The target is bS6, a protein of the small subunit of the bacterial ribosome, and the starting design is an 85-residue minibinder. All structures and outcomes here come from computational predictions assessed at the interface, and none has been measured.

Target sequence: MNFYENIAIIDPALSDEEIEAAAQKINDLIVKADGEVLKEDRWGRKKLAYELNRKTQGYYILYTFKAPSTCIKKLEDFYKIYDPVFKYMVIKLEKNQIAALMNELRKSAEPVAESVAEPVAEPVTEEAVESAEGV

Starting binder: QAALIRGELTPEELIDFVYAAPSFVLDELGVEPESVDELDEAVDRYPGDPRRKRLYRQFRRLAEEAGVTREEYEEGLRAYRRRRQ

Predicted complex (target, then binder):
């Protein structure tokens, strides 16, 4: 299992519904290849420095995911025939980037649910759980 | 085993990735850098999503490894600024 970032540039002339469908197809492909999408960031329509395929903009989506390395060839093969995505890049994350990502994900996933329904009397000296329950 | 998909990426295409990442930084900060060094400083000072800064740096590194020159970066910035007008 490796951690990857994939930036897909989608035809900006597509409707929001068509862009959503394209995003869903990419997500589904990663999952079918035994991957897990950890985060999906919609950057929206961005200007290009250099025109590509007569386009001056692109709709950018960033996927952060973990998957076996075989997933990357499947993504590449899909992008070769999938016209809505006209450019892409896949980056393998390094150890320090993975550590930062995992810390980020852990913080956003801190649950309140560690058994506290109301503010706890002790100071919520949360190093994970207590702060979440101190909600 | 790094699966960096670089096939069919020209220097110009790499430059498009490089400048896409900071576009939201520049819009939120309201600045128009006149050099790559000024752009790097603006991205470094950006208080928003740290992933956008990391991606910019990764794209810069990938372009440098592919042989994109300083002059090509500076021309890319000028082209990008013209497009934003």
């Amino acid at each position: 299992m490796n951690f990857y970032e994939n930036i897909a540039i989608i035809d900006p002339a597509l409707s929001d519904e068509e862009i959503e469908a394209a995003a869903q197809k990419i997500n589904d492909l990663i999952v079918k290849a035994d991957g897990e999408v950890l985060k999906e960031d919609r950057w929206g329509r961005k200007k290009l420095a250099y025109e590509l395929n007569r386009k001056t903009q692109g709709y950018y989506i960033l996927y952060t995911f973990k998957a076996p390395s075989t997933c990357i060839k499947k993504l590449e093969d899909f992008y070769k025939i999938y016209d809505p995505v006209f450019k892409y890049m896949v980056i393998k994350l390094e150890k320090n980037q993975i550590a930062a990502l995992m810390n980020e994900l852990r913080k956003s996933a801190e649950p309140v649910a560690e058994s506290v329904a109301e503010p706890v009397a002790e100071p919520v000296t949360e190093e994970a759980v207590e702060s979440a329950e101190g909600v | 085993q790094a699966a960096l998909i670089r096939g069919e990426l020209t220097p110009e295409e790499l430059i498009d990735f490089v400048y896409a990442a900071p576009s939201f930084v520049l819009d939120e900060l309201g600045v128009e850098p006149e050099s790559v060094d000024e752009l790097d400083e603006a991205v470094d000072r950006y208080p928003g999503d740290p992933r956008r800064k990391r991606l910019y740096r990764q794209f810069r590194r990938l372009a440098e490894e592919a042989g994109v020159t300083r002059e090509e970066y500076e021309e890319g910035l000028r082209a990008y600024r013209r497009r934003r007008q």

The binder lays its first and third helices across the target's sheet, where its Phe17 and Phe59 meet a hydrophobic patch around target Ile7 and Met89. Its short strand pairs with the target's backbone at Val90, while its first and fourth helices flank the target loop from Lys47 to Tyr50. Every mutation below is in the binder, and each design is compared with its parent, the best design up to that point.

## Design 1: Positions 4, 9, 12 and 23

Do we lose binding by changing leucine 4 to lysine, leucine 9 to isoleucine, glutamate 12 to phenylalanine and serine 23 to tyrosine?

Prediction: Yes, a great deal. In the parent, these residues touch the target's Met89, Lys87, Tyr50 and, lightly, Lys46. The variant cannot be placed reliably. A lysine beside greasy Met89 may be unwelcome, but any of the four could be responsible.

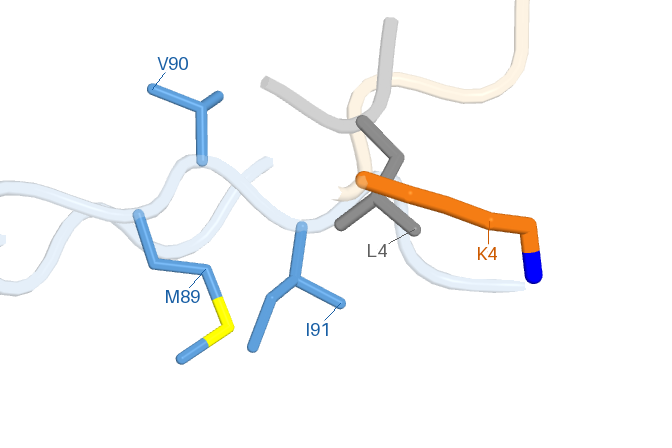
Leucine 4 to lysine near target Met89, Val90 and Ile91, with the old side chain gray, the new one orange and target residues blue. These views use one predicted model apiece and draw its polar contacts as dashes; a bond that most other predictions lack is treated as absent in the text.

## Design 2: Positions 5 and 6

Are isoleucine 5 to valine and arginine 6 to tyrosine likely to reinforce the interaction?

Prediction: No, it likely stays about as it is. Val5 gives up the isoleucine's contact with target Ile72 and its backbone hydrogen bond to target Val90. Tyr6 settles against the target's Ile72, Glu76 and Val90, where the arginine had no lasting partner. The loss and gain may cancel.

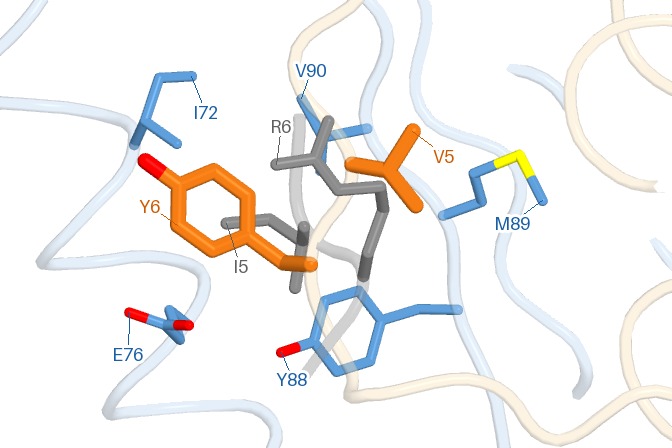
Arginine 6 to tyrosine and isoleucine 5 to valine near target Ile72, Glu76 and Val90.

## Design 3: Positions 5, 15 and 24

Which way, if any, do isoleucine 5 to valine, isoleucine 15 to glutamate and phenylalanine 24 to methionine move binding?

Prediction: Sharply downward. The parent's Ile15 rests on target Tyr50, and its Phe24 on target Trp43 and Lys46. The variant finds no dependable placement. Val5 is tolerated in design 2, so suspicion falls on the new charge, the lost ring or the absence of Tyr6.

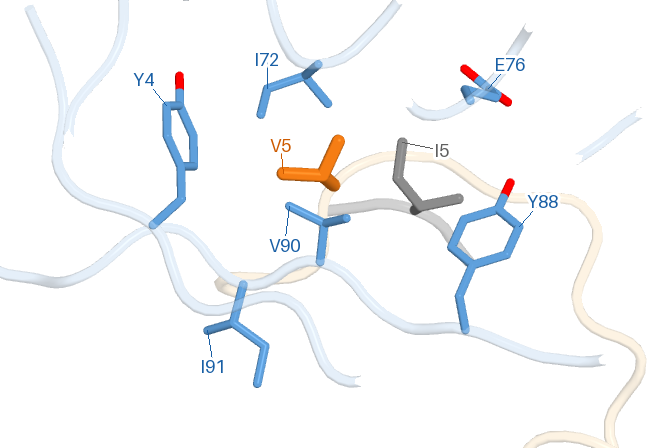
Isoleucine 5 to valine, overlaid on the parent's pose, near target Ile72 and Val90.

## Design 4: Positions 8 and 54

What binding outcome should we expect from glutamate 8 to alanine and arginine 54 to lysine?

Prediction: Likely much impaired. Glu8 has no regular target partner, while Arg54 forms a salt bridge with target Glu5 and touches target Gln97. The variant's position is too uncertain to read. Lysine keeps the charge but may miss arginine's reach and hydrogen bonding, though Ala8 could also contribute.

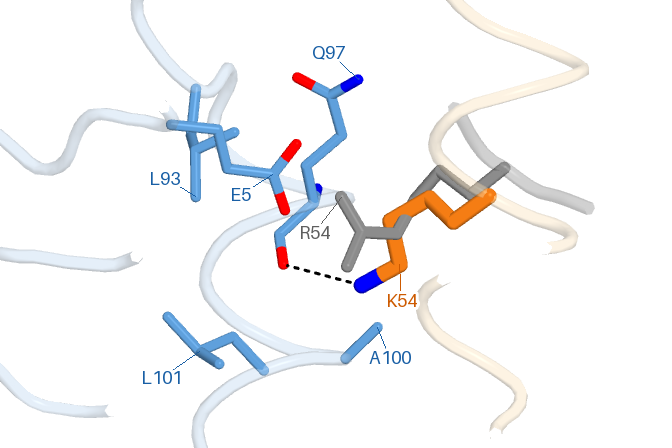
Arginine 54 to lysine near target Glu5 and Gln97.

## Design 5: Positions 15 and 24

Where does the variant with isoleucine 15 to leucine and phenylalanine 24 to leucine land against the parent?

Prediction: Above it. Leu24 keeps the contacts with target Trp43 and Lys46, so a ring seems unnecessary there, while Leu15 only grazes target Tyr50. The binder's Asp16 takes over from its Glu13 in the salt bridge to target Lys87, and its Tyr80 gains a hydrogen bond to target Lys47. The benefit may lie in this resettling. This design becomes the parent.

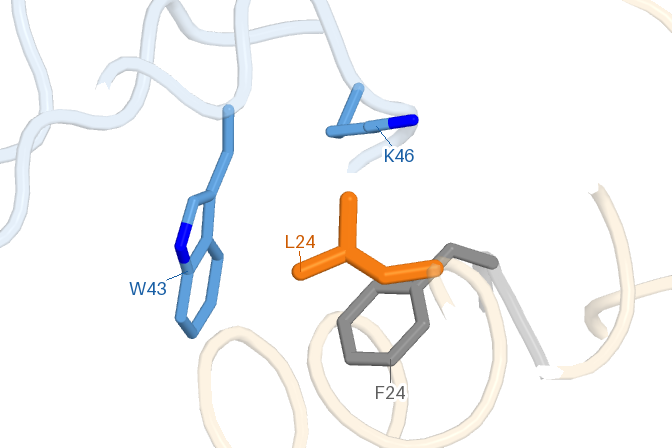
Phenylalanine 24 to leucine beside target Trp43 and Lys46.

## Design 6: Positions 3 to 6

Do alanine 3 to phenylalanine, leucine 4 to isoleucine, isoleucine 5 to valine and arginine 6 to tyrosine cost us any binding?

Prediction: No, binding improves. Ile4 and Tyr6 form new backbone hydrogen bonds to target Lys92 and Val90, and Val5 meets target Met89. Tyr6 lies against target Ile72 and Glu76, giving up the salt bridge the arginine makes in this parent. Phe3 barely participates. Isoleucine, valine and tyrosine all favor strands, which may explain the fuller pairing. All four mutations carry forward.

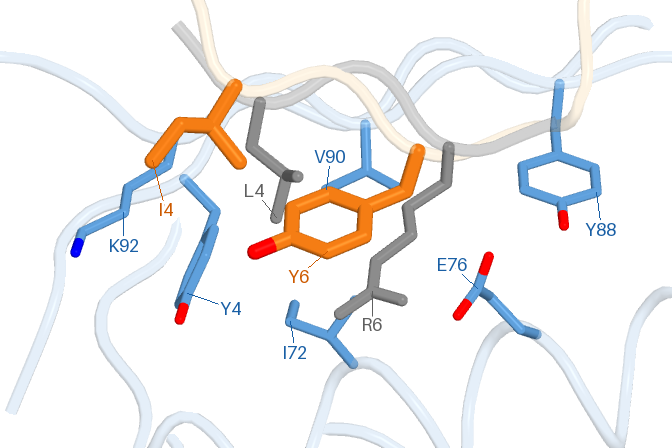
Arginine 6 to tyrosine and leucine 4 to isoleucine along target Ile72, Val90 and Lys92.

## Design 7: Positions 1, 5 and 50

Is the interaction likely to be strengthened by glutamine 1 to asparagine, valine 5 to asparagine and proline 50 to glutamine?

Prediction: No, it is likely badly undermined. Asn5 hydrogen-bonds to the target backbone at Tyr88 and Val90, but the binder shifts and its Ile4 and Tyr6 lose their strand pairing. The asparagine may be competing for that backbone. Gln50 also drops the proline's contact with target Glu104.

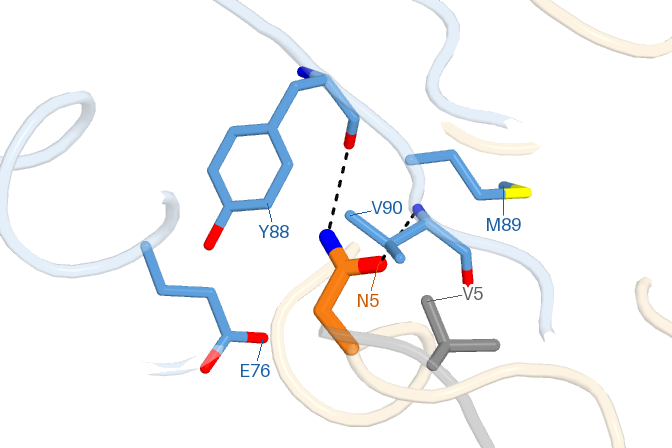
Valine 5 to asparagine near target Tyr88, Met89 and Val90, with the parent overlaid on the new pose.

## Design 8: Positions 5 and 58

In what direction, if any, do valine 5 to alanine and glutamine 58 to arginine push binding?

Prediction: Far downward. The parent's Val5 touches target Met89, and its Gln58 hydrogen-bonds to target Glu5 and Gln97. No trustworthy arrangement emerges for the variant. Alanine may weaken the strand, or a third arginine alongside the binder's Arg51 and Arg54 may crowd the site.

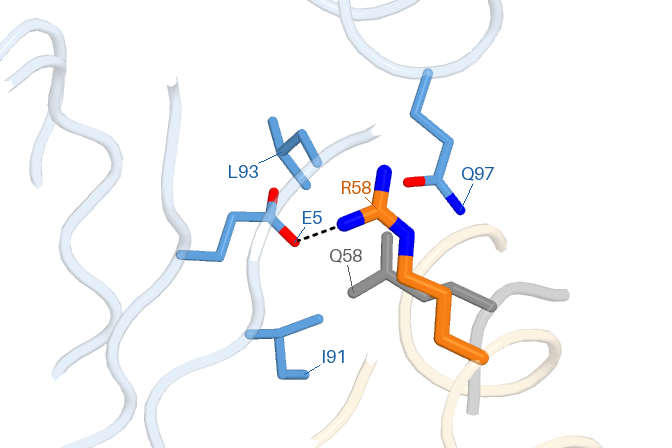
Glutamine 58 to arginine near target Glu5, Ile91 and Gln97.

## Design 9: Position 50

What is the expected effect of proline 50 to asparagine?

Prediction: Binding is likely impaired. Pro50 sits against target Glu104, which the asparagine only brushes. Proline may also steady the start of the third helix. A regained salt bridge between binder Glu13 and target Lys87 does not make up the difference.

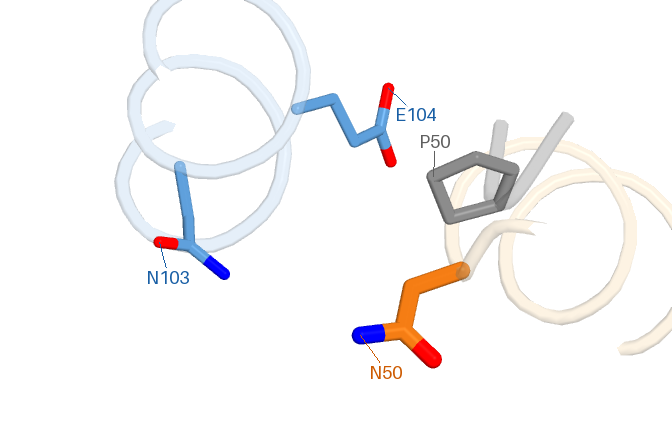
Proline 50 to asparagine beside target Asn103 and Glu104.

## Design 10: Position 13

Where does glutamate 13 to aspartate place the design relative to its parent?

Prediction: Above it. Glu13 hardly meets target Lys87, whereas Asp13 nestles against it and forms a salt bridge. The shorter side chain probably holds the same charge in a better spot. With only one mutation, the credit is clear, and Asp13 joins the parent.

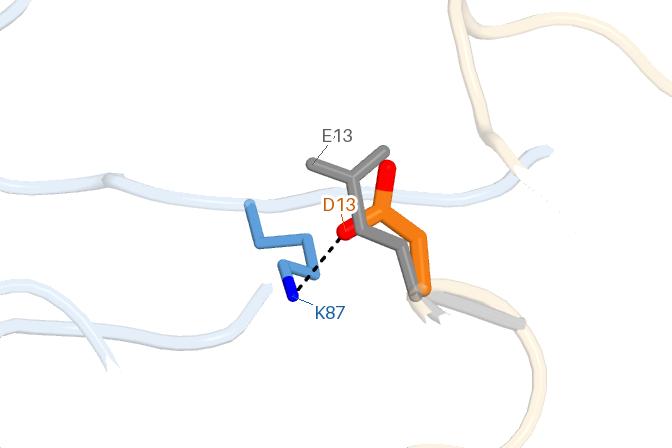
Glutamate 13 to aspartate beside target Lys87.

## Design 11: Positions 49, 59, 80 and 85

Is there a binding cost to aspartate 49 to serine, phenylalanine 59 to leucine, tyrosine 80 to arginine and glutamine 85 to asparagine?

Prediction: Yes, a large one. Ser49 removes a like-charge encounter with target Asp41, but the other three all shed contacts. Leu59 keeps target Met89 and loses Ile7 and Ile91. Arg80 loses the hydrogen bonds to target Lys47 and the contacts with Leu48 and Ala49, and Asn85 disengages. Both aromatic rings may be missed, though neither change is isolated.

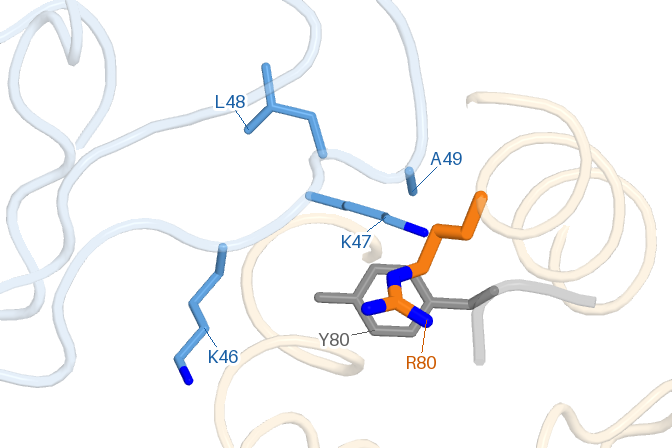
Tyrosine 80 to arginine near target Lys47, Leu48 and Ala49.

## Design 12: Positions 8, 55 and 62

Should glutamate 8 to tyrosine, leucine 55 to isoleucine and leucine 62 to proline reinforce the interaction?

Prediction: No, they likely weaken it severely. The parent's Leu55 and Leu62 touch target Leu62 and Met89, respectively, and the variant has no credible docked position. Proline within the third helix is a natural suspect, since it breaks helical hydrogen bonding.

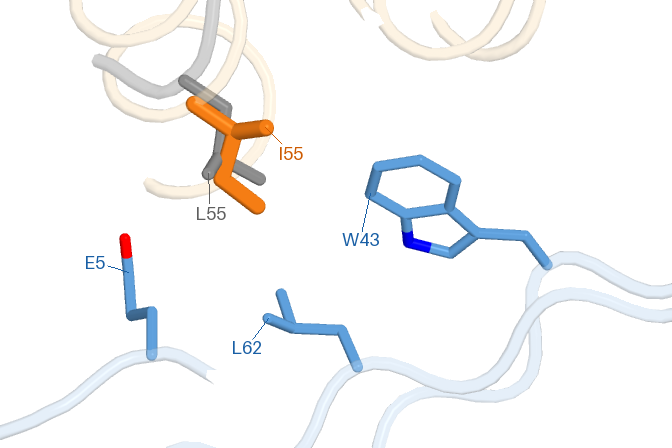
Leucine 55 to isoleucine, overlaid on the parent's pose, near target Trp43 and Leu62.

## Design 13: Position 80

Which way, if any, does tyrosine 80 to tryptophan move binding?

Prediction: Steeply downward. Tyr80 makes two hydrogen bonds with target Lys47 and lies along target residues 47 to 49. Trp80 keeps only a side-on contact with Lys47, with neither bond. In this setting, the bigger ring seems to seat poorly against the loop.

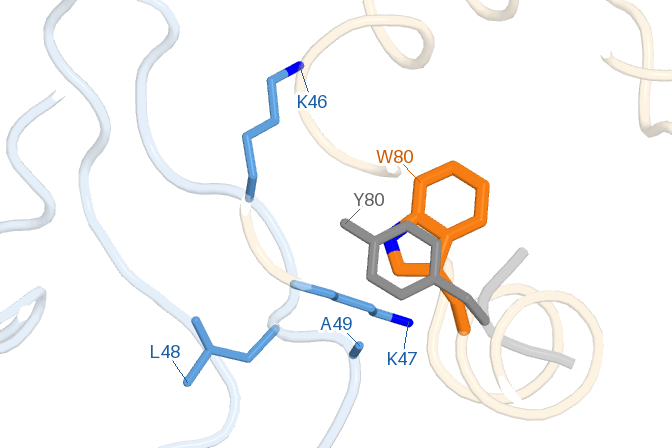
Tyrosine 80 to tryptophan beside target Lys47, Leu48 and Ala49.

## Design 14: Positions 16, 29 and 80

What should we expect from aspartate 16 to asparagine, leucine 29 to glutamate and tyrosine 80 to tryptophan?

Prediction: Binding is likely impaired. Here Trp80 keeps one hydrogen bond to target Lys47 and touches target Ala49. Asn16 adds a bond to the backbone of target Tyr50 but cannot keep the salt bridge to target Lys87. Position 29 has no lasting contact either way, yet the binder's nearby Leu24 and Asp27 lose hold of target Trp43 and Lys46.

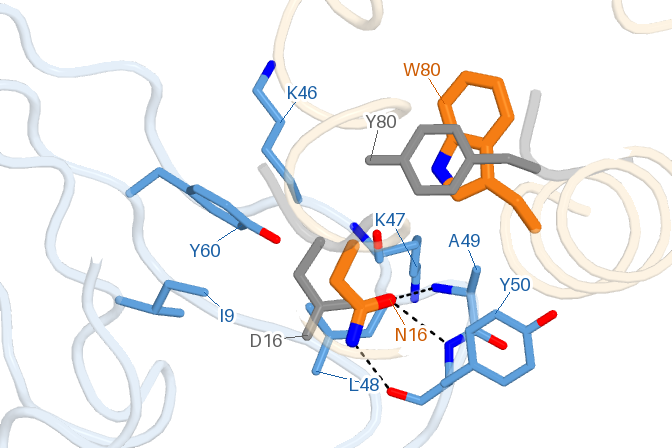
Aspartate 16 to asparagine and tyrosine 80 to tryptophan around target Lys47, Ala49 and Tyr50.

## Design 15: Positions 16, 39 and 80

Where does the variant with aspartate 16 to asparagine, leucine 39 to valine and tyrosine 80 to tryptophan land?

Prediction: Far below the parent. Asn16 and Trp80 behave much as in design 14, and position 39 stays off the interface, so the contacts don't explain the steeper fall. Valine may suit the binder's second helix less well than leucine.

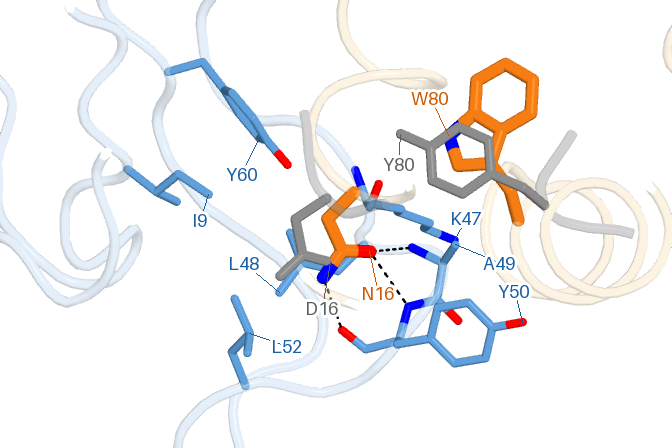
Aspartate 16 to asparagine and tyrosine 80 to tryptophan near target Lys47, Leu48 and Tyr50.

## Design 16: Positions 15, 22 and 80

Do leucine 15 to isoleucine, proline 22 to alanine and tyrosine 80 to tryptophan cost us anything in binding?

Prediction: No, we gain binding. Ile15 keeps the contact with target Tyr50, Ala22 has no target partner, and Trp80 sits as in designs 14 and 15. The binder's Asp16 gains a bond to the backbone of target Tyr50 while losing its salt bridge. The contacts leave the gain unexplained, though removing a proline may relax the first helix. Since Trp80 alone fares badly, its companions evidently matter. This is the new parent.

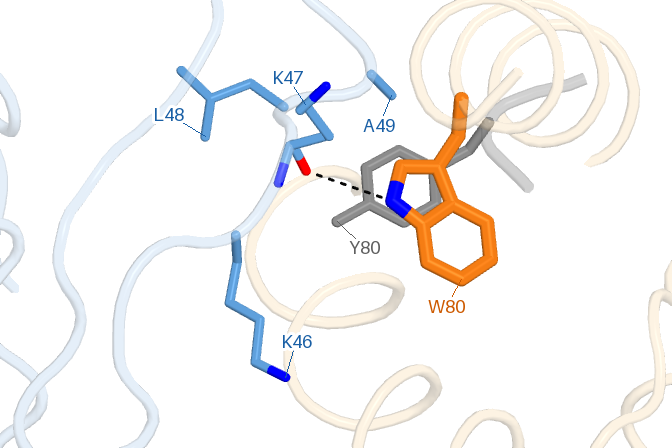
Tyrosine 80 to tryptophan near target Lys46, Lys47 and Ala49.

## Design 17: Positions 3, 16, 25 and 58

Are phenylalanine 3 to alanine, aspartate 16 to asparagine, valine 25 to isoleucine and glutamine 58 to alanine likely to tighten the interaction?

Prediction: No, it is likely about unchanged. Asn16 reproduces the aspartate's hydrogen bonds to the target backbone at Ala49 and Tyr50, suggesting the charge is optional here. Losing Phe3's faint contacts and Gln58's bond to target Glu5 appears tolerable, and position 25 stays clear of the target. The parent stays.

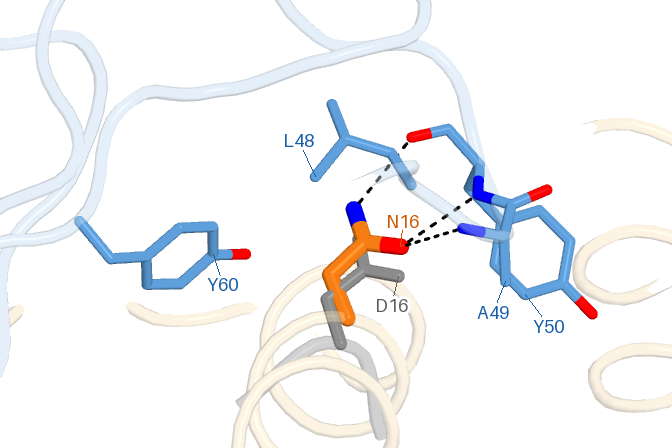
Aspartate 16 to asparagine near target Leu48, Ala49 and Tyr50.

## Design 18: Positions 58, 79 and 83

In what direction, if any, do glutamine 58 to leucine, alanine 79 to leucine and arginine 83 to alanine take binding?

Prediction: It stays roughly level, although the binder shifts. Leu58 exchanges the bond to target Glu5 for contact with target Ile91, and Leu79 reaches target Ala49 and Tyr50. Ala83 loses the arginine's hydrogen bonds to target Lys47 and Leu48. The added hydrophobic contact may offset those losses, and the parent is kept.

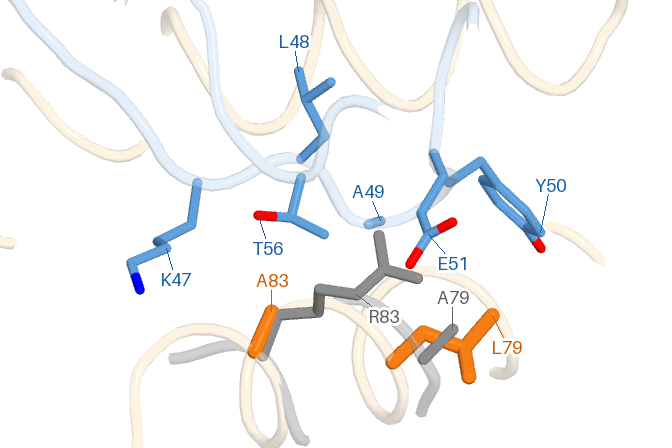
Arginine 83 to alanine and alanine 79 to leucine along target Lys47 to Tyr50.

## What bS6 wants from a binder

Design 16 is the best overall, with a confidently modelled interface and predicted binding far better than the start. Its new residues are Phe3, Ile4, Val5, Tyr6, Asp13, Ala22, Leu24 and Trp80.

Final binder: QAFIVYGELTPEDLIDFVYAAASLVLDELGVEPESVDELDEAVDRYPGDPRRKRLYRQFRRLAEEAGVTREEYEEGLRAWRRRRQ

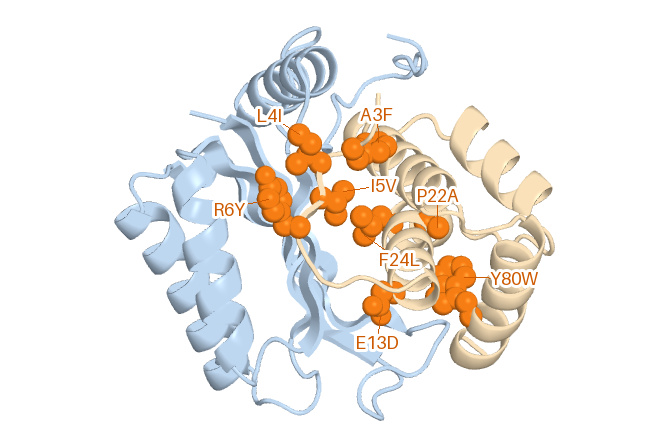
The final complex, with the target pale blue, the binder pale orange and side chains that differ from the start as orange spheres.

The predictions favor a hydrophobic center, with binder Phe17 and Phe59 over target Ile7 and Met89, and leucines at binder positions 24, 55 and 62 around them. Along the edge of the target's sheet, they favor strand-forming residues at binder positions 4 to 6, paired with target Val90 and Lys92.

Around the rim, they favor well-placed charges: binder Asp13 for target Lys87, binder Asp27 for target Lys46, and binder Arg51 and Arg54 for target Glu5, Asp41 and Glu104. The target's Lys47 to Tyr50 loop is served by a hydrophobic side chain at binder position 15, aspartate or asparagine at 16, and an aromatic ring at 80 that hydrogen-bonds to the loop.

The predictions argue against replacing binder Pro50 with asparagine, or introducing Trp80 on its own. More tentatively, because these mutations come in groups, they disfavor new charges at hydrophobic contacts, alanine or asparagine at binder position 5, a smaller side chain at 59, and proline in the middle of a contacting helix.